# A nanobody against a helix-turn-helix DNA binding domain protein

The starting design was a 121-residue nanobody (VHH), modelled against a mostly helical surface of a helix-turn-helix DNA binding domain protein. All structures and binding effects described here were computed, not measured.

Target sequence: MSDTARHPSTQHLLDLFEYEHLPEPLQAVSMPFSTLAHALADQLGDGVEMTVGLRKLLESKDAMVRHAVIQRRARGASE

Starting nanobody: QVQLQESGGGLVQAGGSLRLSCAASGTIPSFHNTGWYRQAPGKEREFVAAILGDTITNYADSVKGRFTISRDNAKNTVYLQMNSLKPEDTAVYYCAVFVIPRGSRLPEIYWGQGTQVTVSS

Modelled complex:
């Protein structure tokens, strides 16, 4: 039995960094955020500030992915 | 254009070890954002491990403690050390380099051709 199981709120946030369902250009943007999020959660462990940090990182990821979507539209993808 | 090539696959007994390598045939911007993925027959491709820069790593739960991803800057090569192999690790293993080019060019992924890993009994 593992005694190092992650708090559910941390795991829930980490799941939101999954990227493999995205189109490949968006995966390329998202993947670094997922790698960083998991590494920090593993190293620093659970806590209120971990949850805050992951939310802020997720917001950054979402913004960068949106930026890439806008770029993709500008290159001729249909609206 | 640039091709990634995996090497080091093969047939191995359960409990054994293999070391996979991923190298480019030409120039790519960097191997800083590299992942390993695998696909078993009849299954969707799944994440195995990723490295960001030199030391920031993530592993699928199924391989934690058994697999290690690393990068050799001098050789511009990414490795996957696989220890304590199990039959369920049998799959084609792919490396992928995730690139965000300069300027307004779209991000892209360079995929390798795949290398077979077969873990028997």
């Amino acid at each position: 039995m593992s005694d190092t199981a992650r708090h559910p709120s941390t795991q829930h946030l980490l799941d939101l960094f999954e990227y493999e369902h995205l189109p490949e250009p968006l995966q390329a943007v998202s993947m670094p955020f997922s790698t960083l999020a998991h590494a920090l959660a593993d190293q620093l462990g659970d806590g209120v500030e971990m949850t805050v940090g992951l939310r802020k990182l997720l917001e950054s990821k979402d913004a960068m992915v949106r930026h890439a979507v806008i770029q993709r539209r500008a290159r001729g993808a249909s609206e | 254009q640039v091709q990634l090539q995996e090497s080091g696959g093969g047939l191995v007994q359960a409990g054994g070890s293999l070391r996979l390598s991923c190298a480019a045939s030409g120039t790519i911007p960097s191997f800083h954002n590299t992942g390993w993925y695998r696909q078993a027959p009849g299954k969707e491709r799944e994440f195995v491990a990723a490295i960001l820069g030199d030391t920031i790593t993530n592993y699928a739960d199924s391989v934690k403690g058994r697999f290690t991803i690393s990068r050799d800057n001098a050789k511009n090569t990414v490795y996957l050390q696989m220890n304590s192999l199990k039959p369920e690790d049998t799959a084609v293993y792919y490396c992928a380099v995730f690139v965000i080019p300069r300027g307004s060019r779209l991000p892209e992924i360079y995929w390798g051709q795949g290398t077979q890993v077969t873990v028997s009994s």

Residues are numbered sequentially along each chain, without an antibody numbering scheme.

The nanobody's third binding loop, CDR3, laid Phe98, Ile100, Pro107 and Ile109 over the target between Tyr19 and Met31, while its Ser104 and Leu106 reached target Arg75. Asn33 of CDR1 touched target Met31, and Leu52, Ile56 and Asn58 of CDR2 gathered around target Thr35. From the framework, Tyr37 and Trp111 formed hydrogen bonds to target Tyr19 and Glu24, respectively. Framework Lys64 made a salt bridge with target Asp42, close to the like charge of target Arg6.

## Step 1: Asn33 to Gln

For the Asn33 to Gln variant, predicted affinity stayed about level with that of the parent sequence, the best design so far. The longer amide still touched target Met31 and added a hydrogen bond to Thr35. Binder Phe31 met target Pro32, but binder Leu52 lost target Thr35, so gains and losses may have cancelled. The mutation was not kept.

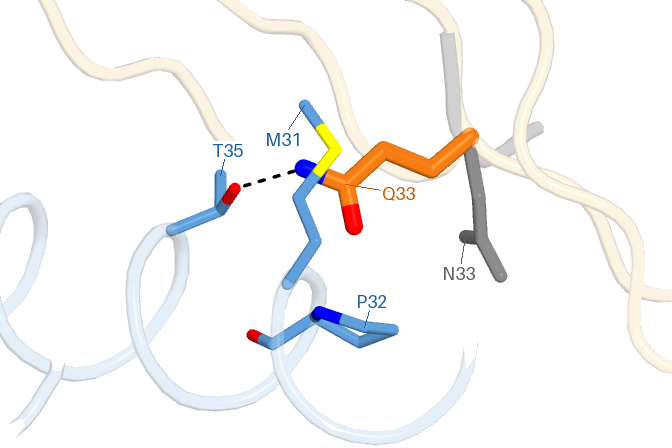
Asn33 to Gln, with the old side chain gray, the new one orange, and target Met31, Pro32 and Thr35 blue. In every panel, a dashed line is a polar contact in that particular model; a bond that most other predictions lack is treated as absent in the text.

## Step 2: Thr34 to Leu and Phe98 to Ser

With Thr34 to Leu and Phe98 to Ser in place, the nanobody was predicted to bind worse. The Phe98 ring had rested against target Tyr19, Gln27, Ala28 and Met31, whereas serine reached only Ala28. In CDR1, Thr34 had grazed target Met31, and leucine made no lasting contact. Losing the ring was the likelier cause, although this step did not separate the mutations. Both were dropped.

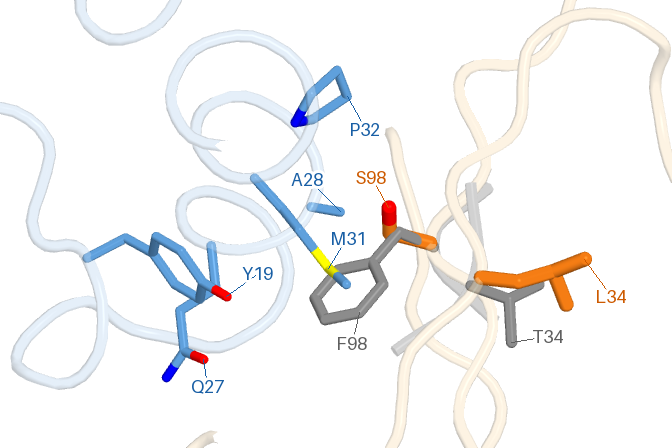
Phe98 to Ser and Thr34 to Leu, with target Tyr19, Gln27, Ala28, Met31 and Pro32.

## Step 3: Ser104 to Gly

Ser104 to Gly made essentially no difference to predicted binding. This CDR3 residue formed its hydrogen bond to target Arg75 through the backbone, so glycine could make it without a side chain. Serine was retained.

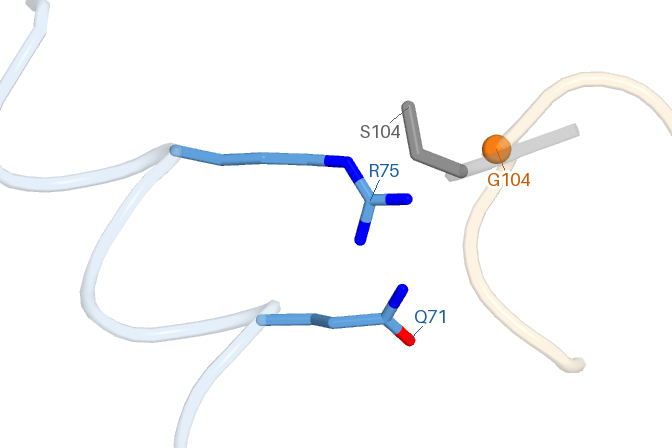
Ser104 to Gly, with target Gln71 and Arg75.

## Step 4: Ile56 to Lys

For the Ile56 to Lys variant, predicted affinity fell sharply. Isoleucine had lain against target Thr35 and Leu36, but the variant could not be placed reliably, leaving its contacts unknown. A charged group may have been costly to bury against this largely nonpolar patch. Ile56 stayed.

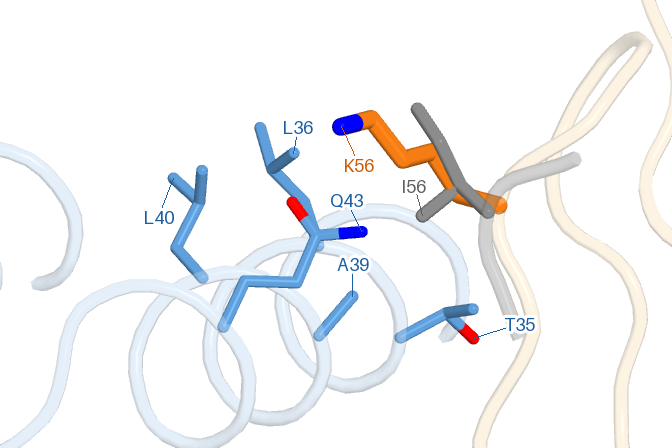
Ile56 to Lys, laid onto the parent's pose, with target Thr35, Leu36, Ala39, Leu40 and Gln43.

## Step 5: Phe98 to Val

With Phe98 to Val in place, the nanobody was expected to bind worse. Valine held target Ala28 and Met31 but fell short of Tyr19 and Gln27. Among other shifts, binder Tyr37 lost target Glu20 and binder Asn33 gained a hydrogen bond to target Thr35. A small hydrophobic group apparently could not replace the broad ring, and the mutation was discarded.

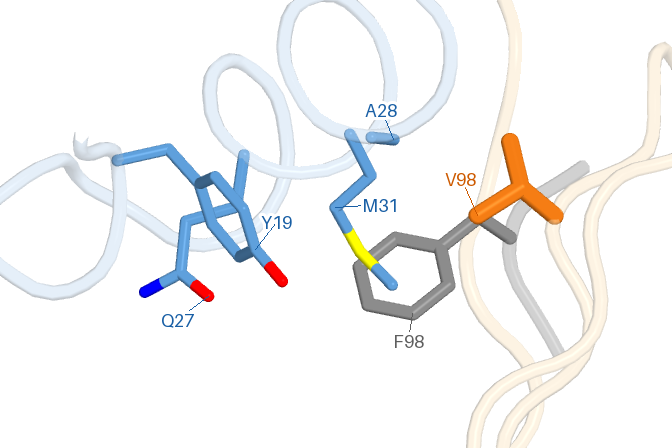
Phe98 to Val, with target Tyr19, Gln27, Ala28 and Met31.

## Step 6: Gly35 to Asn

Gly35 to Asn made predicted binding far weaker. This CDR1 glycine had only brushed target Met31, and the variant gave no dependable arrangement to inspect. Glycine can matter for the room it leaves, so an added side chain may have crowded the target or neighbouring binder residues. Glycine was kept.

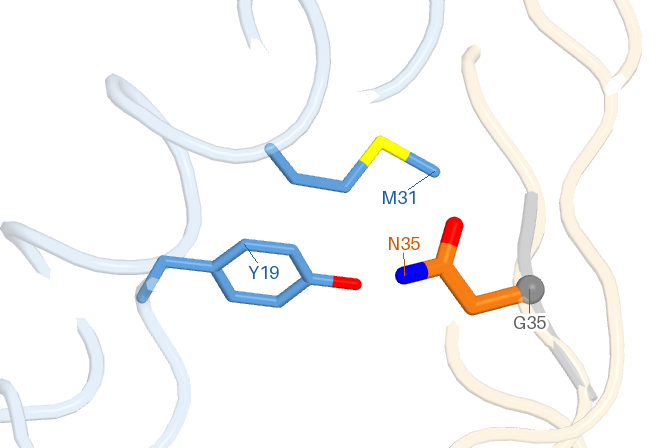
Gly35 to Asn, laid onto the parent's pose, with target Tyr19 and Met31.

## Step 7: Asn33 to Met and Phe98 to Trp

For the variant combining Asn33 to Met and Phe98 to Trp, computed affinity fell steeply. Both original residues had touched target Met31, and the new complex was too uncertain to assign contacts. Larger side chains converging there may have overfilled the space, but neither could be blamed alone. The pair was rejected.

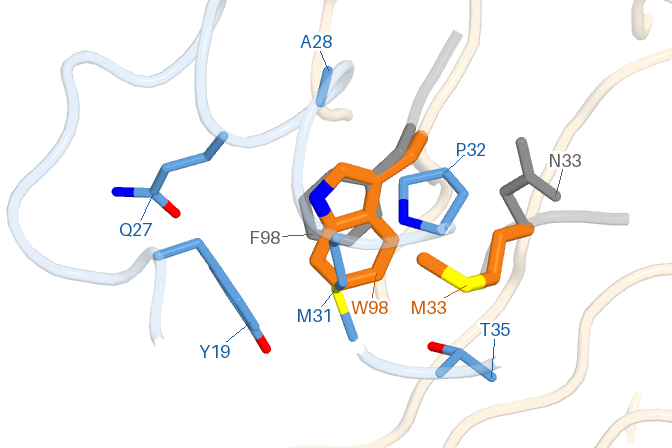
Phe98 to Trp and Asn33 to Met, with target Tyr19, Gln27, Ala28, Met31, Pro32 and Thr35.

## Step 8: Phe98 to Ile

With Phe98 to Ile in place, the nanobody was predicted to bind worse. Isoleucine touched target Ala28, Met31 and Pro32 but, like valine, missed Tyr19 and Gln27. Binder Tyr37 again lost target Glu20. The repetition suggested that the ring's flat shape and reach mattered beyond its hydrophobicity. Phe98 remained.

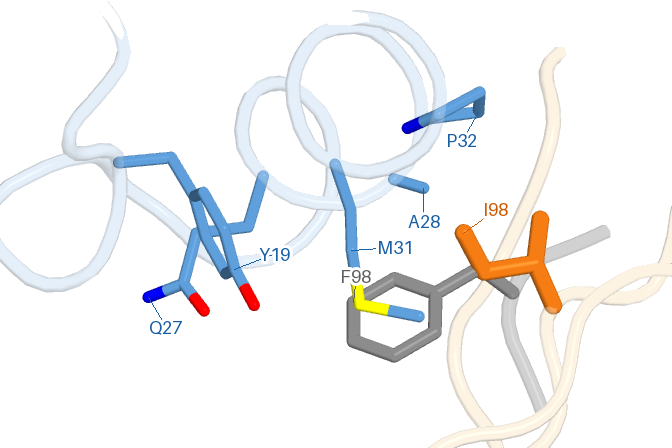
Phe98 to Ile, with target Tyr19, Gln27, Ala28, Met31 and Pro32.

## Step 9: Ile109 to Val

Ile109 to Val made predicted binding stronger. The shorter side chain stayed against target Glu24 and exchanged Gln27 for Ala28, which binder Ile100 now also touched. Removing a carbon may have let CDR3 settle more comfortably on the helix. This variant became the parent sequence.

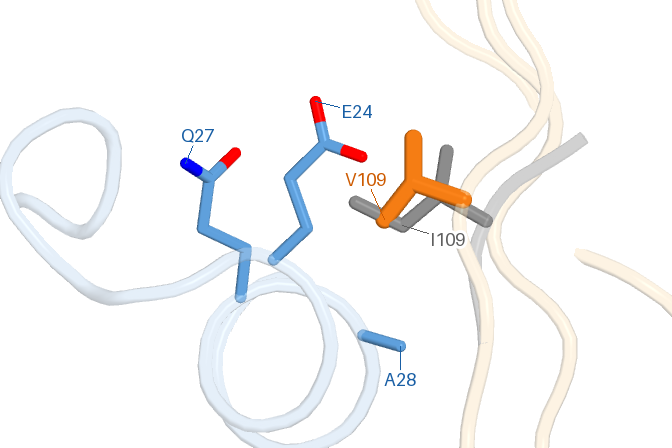
Ile109 to Val, with target Glu24, Gln27 and Ala28.

## Step 10: Asn33 to Gln

For Asn33 to Gln on the new parent sequence, predicted affinity stayed about level. Glutamine again kept target Met31 and added a hydrogen bond to Thr35, and binder Phe31 met target Pro32. Binder Val109 lost target Ala28, however, perhaps offsetting the gain. The mutation was not carried forward.

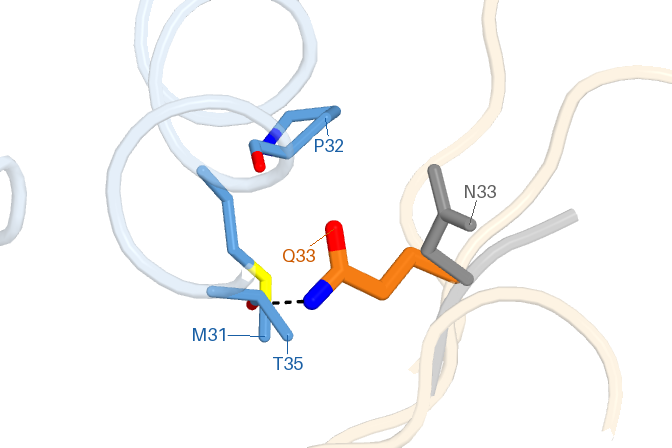
Asn33 to Gln, with target Met31, Pro32 and Thr35.

## Step 11: Ser104 to Leu

With Ser104 to Leu in place, the nanobody was expected to bind about as well as before. Leucine preserved the backbone hydrogen bond to target Arg75, as glycine had, and its extra bulk found no new partner. The parent sequence was unchanged.

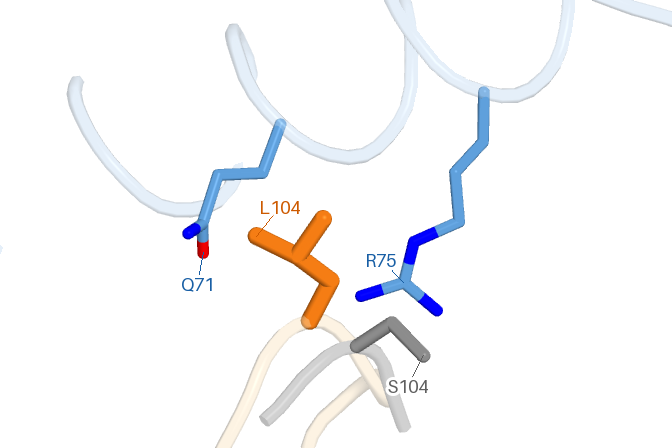
Ser104 to Leu, with target Gln71 and Arg75.

## Step 12: Asn58 to Arg and Leu106 to Ser

Together, Asn58 to Arg and Leu106 to Ser strengthened predicted binding. Arginine kept asparagine's contacts with target Thr35 and His38, and its longer side chain added a hydrogen bond to Ser34. Leu106 had leaned on target Arg72 and Arg75, whereas serine only skimmed Pro25 and Arg75.

The new hydrogen bond may have helped, as may a small polar residue at the edge of the site, but their shares could not be separated. Both mutations entered the parent sequence.

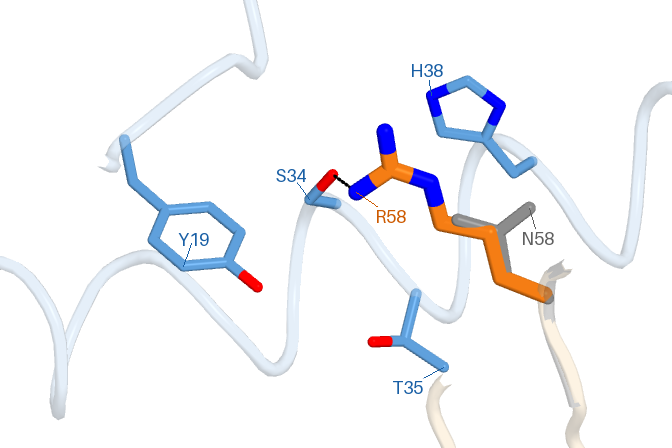
Asn58 to Arg, with target Tyr19, Ser34, Thr35 and His38.

## Step 13: Ser104 to Thr

For the Ser104 to Thr variant, predicted affinity dropped sharply. Serine had made the backbone hydrogen bond to target Arg75, but no trustworthy pose emerged with threonine, so contacts did not explain the result. Unlike glycine and leucine, threonine branches next to the backbone and may have strained the loop, though those residues were tested on earlier parents. Serine stayed.

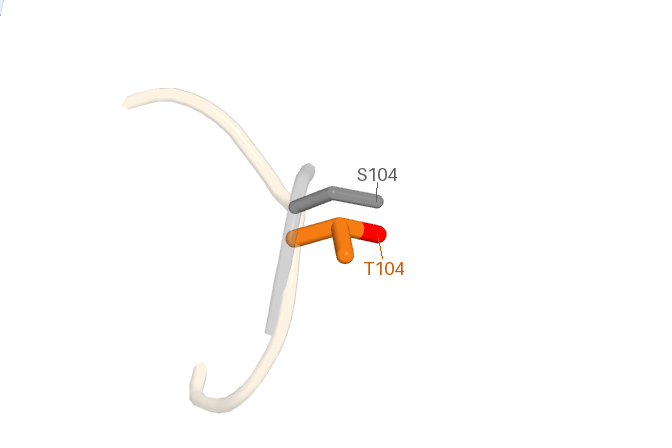
Ser104 to Thr, laid onto the parent's pose, with no target residue near enough to draw.

## Step 14: Asn33 to Gln

Asn33 to Gln made modelled binding stronger on this parent sequence. Asparagine had touched target Met31 and Pro32, while glutamine touched Met31 and formed a hydrogen bond to Thr35. Binder Ile100 gained target Val29, and binder Ile56 lost target Leu36.

The same hydrogen bond had brought no net benefit in steps 1 and 10. Its value may have depended on the mutations of step 12, since binder Arg58 also lay against target Thr35. Gln33 was carried forward.

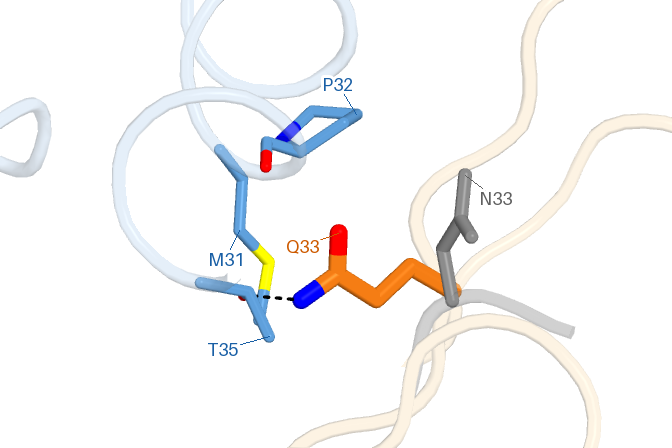
Asn33 to Gln, with target Met31, Pro32 and Thr35.

## Step 15: Ile100 to Val

With Ile100 to Val in place, the nanobody was predicted to bind worse. Valine still touched target Ala28 and Val29 but may have covered this nonpolar patch less fully. Elsewhere, binder Tyr37 lost target Glu20 and binder Ile56 regained target Leu36. The trimming that had suited position 109 was not adopted here.

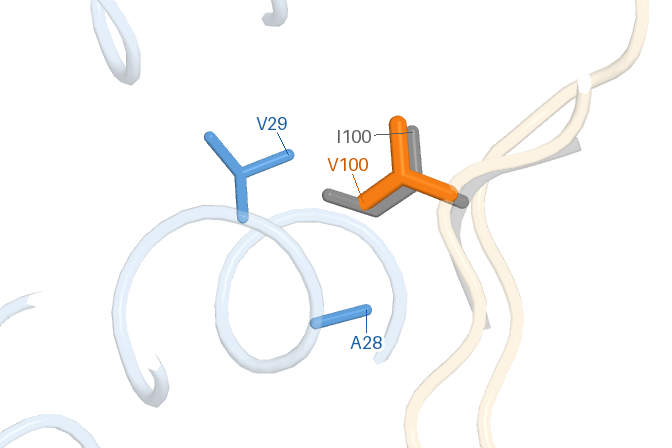
Ile100 to Val, with target Ala28 and Val29.

## Step 16: Gln33 to Ile and Ser106 to Trp

For the variant with Gln33 to Ile and Ser106 to Trp, computed affinity fell. Isoleucine lay against target Met31, Pro32 and Thr35 but lacked glutamine's hydrogen bond. Tryptophan spread over target Pro25, Leu26, Ala68 and Arg72, far beyond serine's light touch. Meanwhile, binder Phe98 lost target Tyr19 and binder Ile100 lost target Val29. Added contact at the edge seemingly did not repay losses at the centre, though neither mutation was tested alone. Both were dropped.

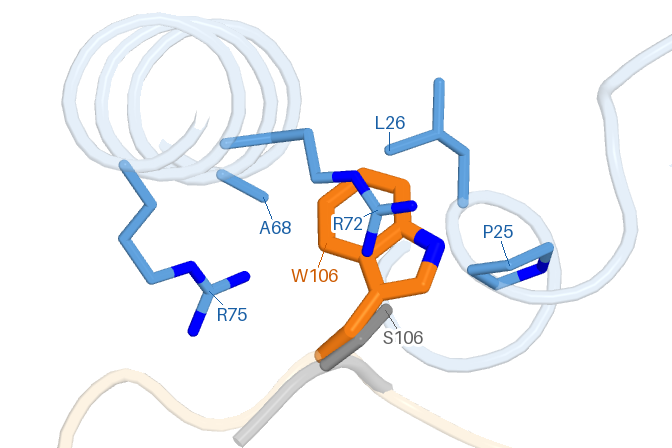
Ser106 to Trp, with target Pro25, Leu26, Ala68, Arg72 and Arg75.

## Step 17: Phe31 to Gly

Phe31 to Gly weakened predicted binding. The CDR1 ring had rested on target Pro32, whereas glycine made no persistent contact. Binder Gln33 gained a hydrogen bond to the backbone of target Met31, and binder Ile56 regained target Leu36. These gains apparently did not offset the lost pairing of an aromatic ring with proline, or perhaps a more flexible loop. Phe31 was retained.

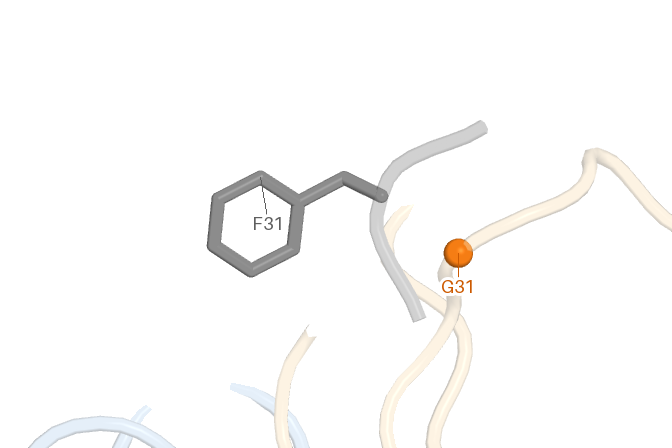
Phe31 to Gly, with the old binder laid onto the new pose and no target residue near enough to draw.

## The resulting design

The best design was that of step 14, carrying Asn33 to Gln, Asn58 to Arg, Leu106 to Ser and Ile109 to Val. It was predicted to bind far better than the starting nanobody, and its interface was modelled with confidence.

Final nanobody: QVQLQESGGGLVQAGGSLRLSCAASGTIPSFHQTGWYRQAPGKEREFVAAILGDTITRYADSVKGRFTISRDNAKNTVYLQMNSLKPEDTAVYYCAVFVIPRGSRSPEVYWGQGTQVTVSS

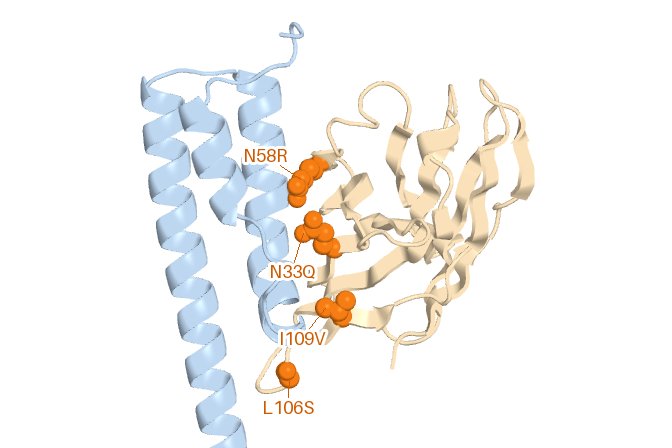
The whole final complex, with the target pale blue, the binder pale orange and the side chains that differ from the start as orange spheres.

## What this target wants from a binder

The predictions favored closely fitted hydrophobic side chains over target Ala28, Val29, Met31 and Pro32. On the binder, that meant phenylalanine at 98, which also reached target Tyr19, isoleucine at 100, an aromatic ring at 31 and the smaller valine at 109.

Further along the target, they favored long polar side chains. Binder Arg58, introduced together with Ser106, ended with hydrogen bonds to target Ser34 and His38. Binder Gln33 bonded to target Thr35 but helped only once that pair was present. Binder Tyr37, Leu52, Lys64, Pro107 and Trp111 also carried the interface, although none was varied.

The predictions argued against smaller residues at binder positions 31, 98 and 100, lysine at 56 and asparagine in place of Gly35. Position 104 bonded through its backbone and tolerated glycine and leucine, yet threonine was strongly disfavored. Tryptophan at 98 or 106 fared poorly, each tested only alongside a mutation at 33. Overall, the predictions favored preserving the central fit over simply adding bulk.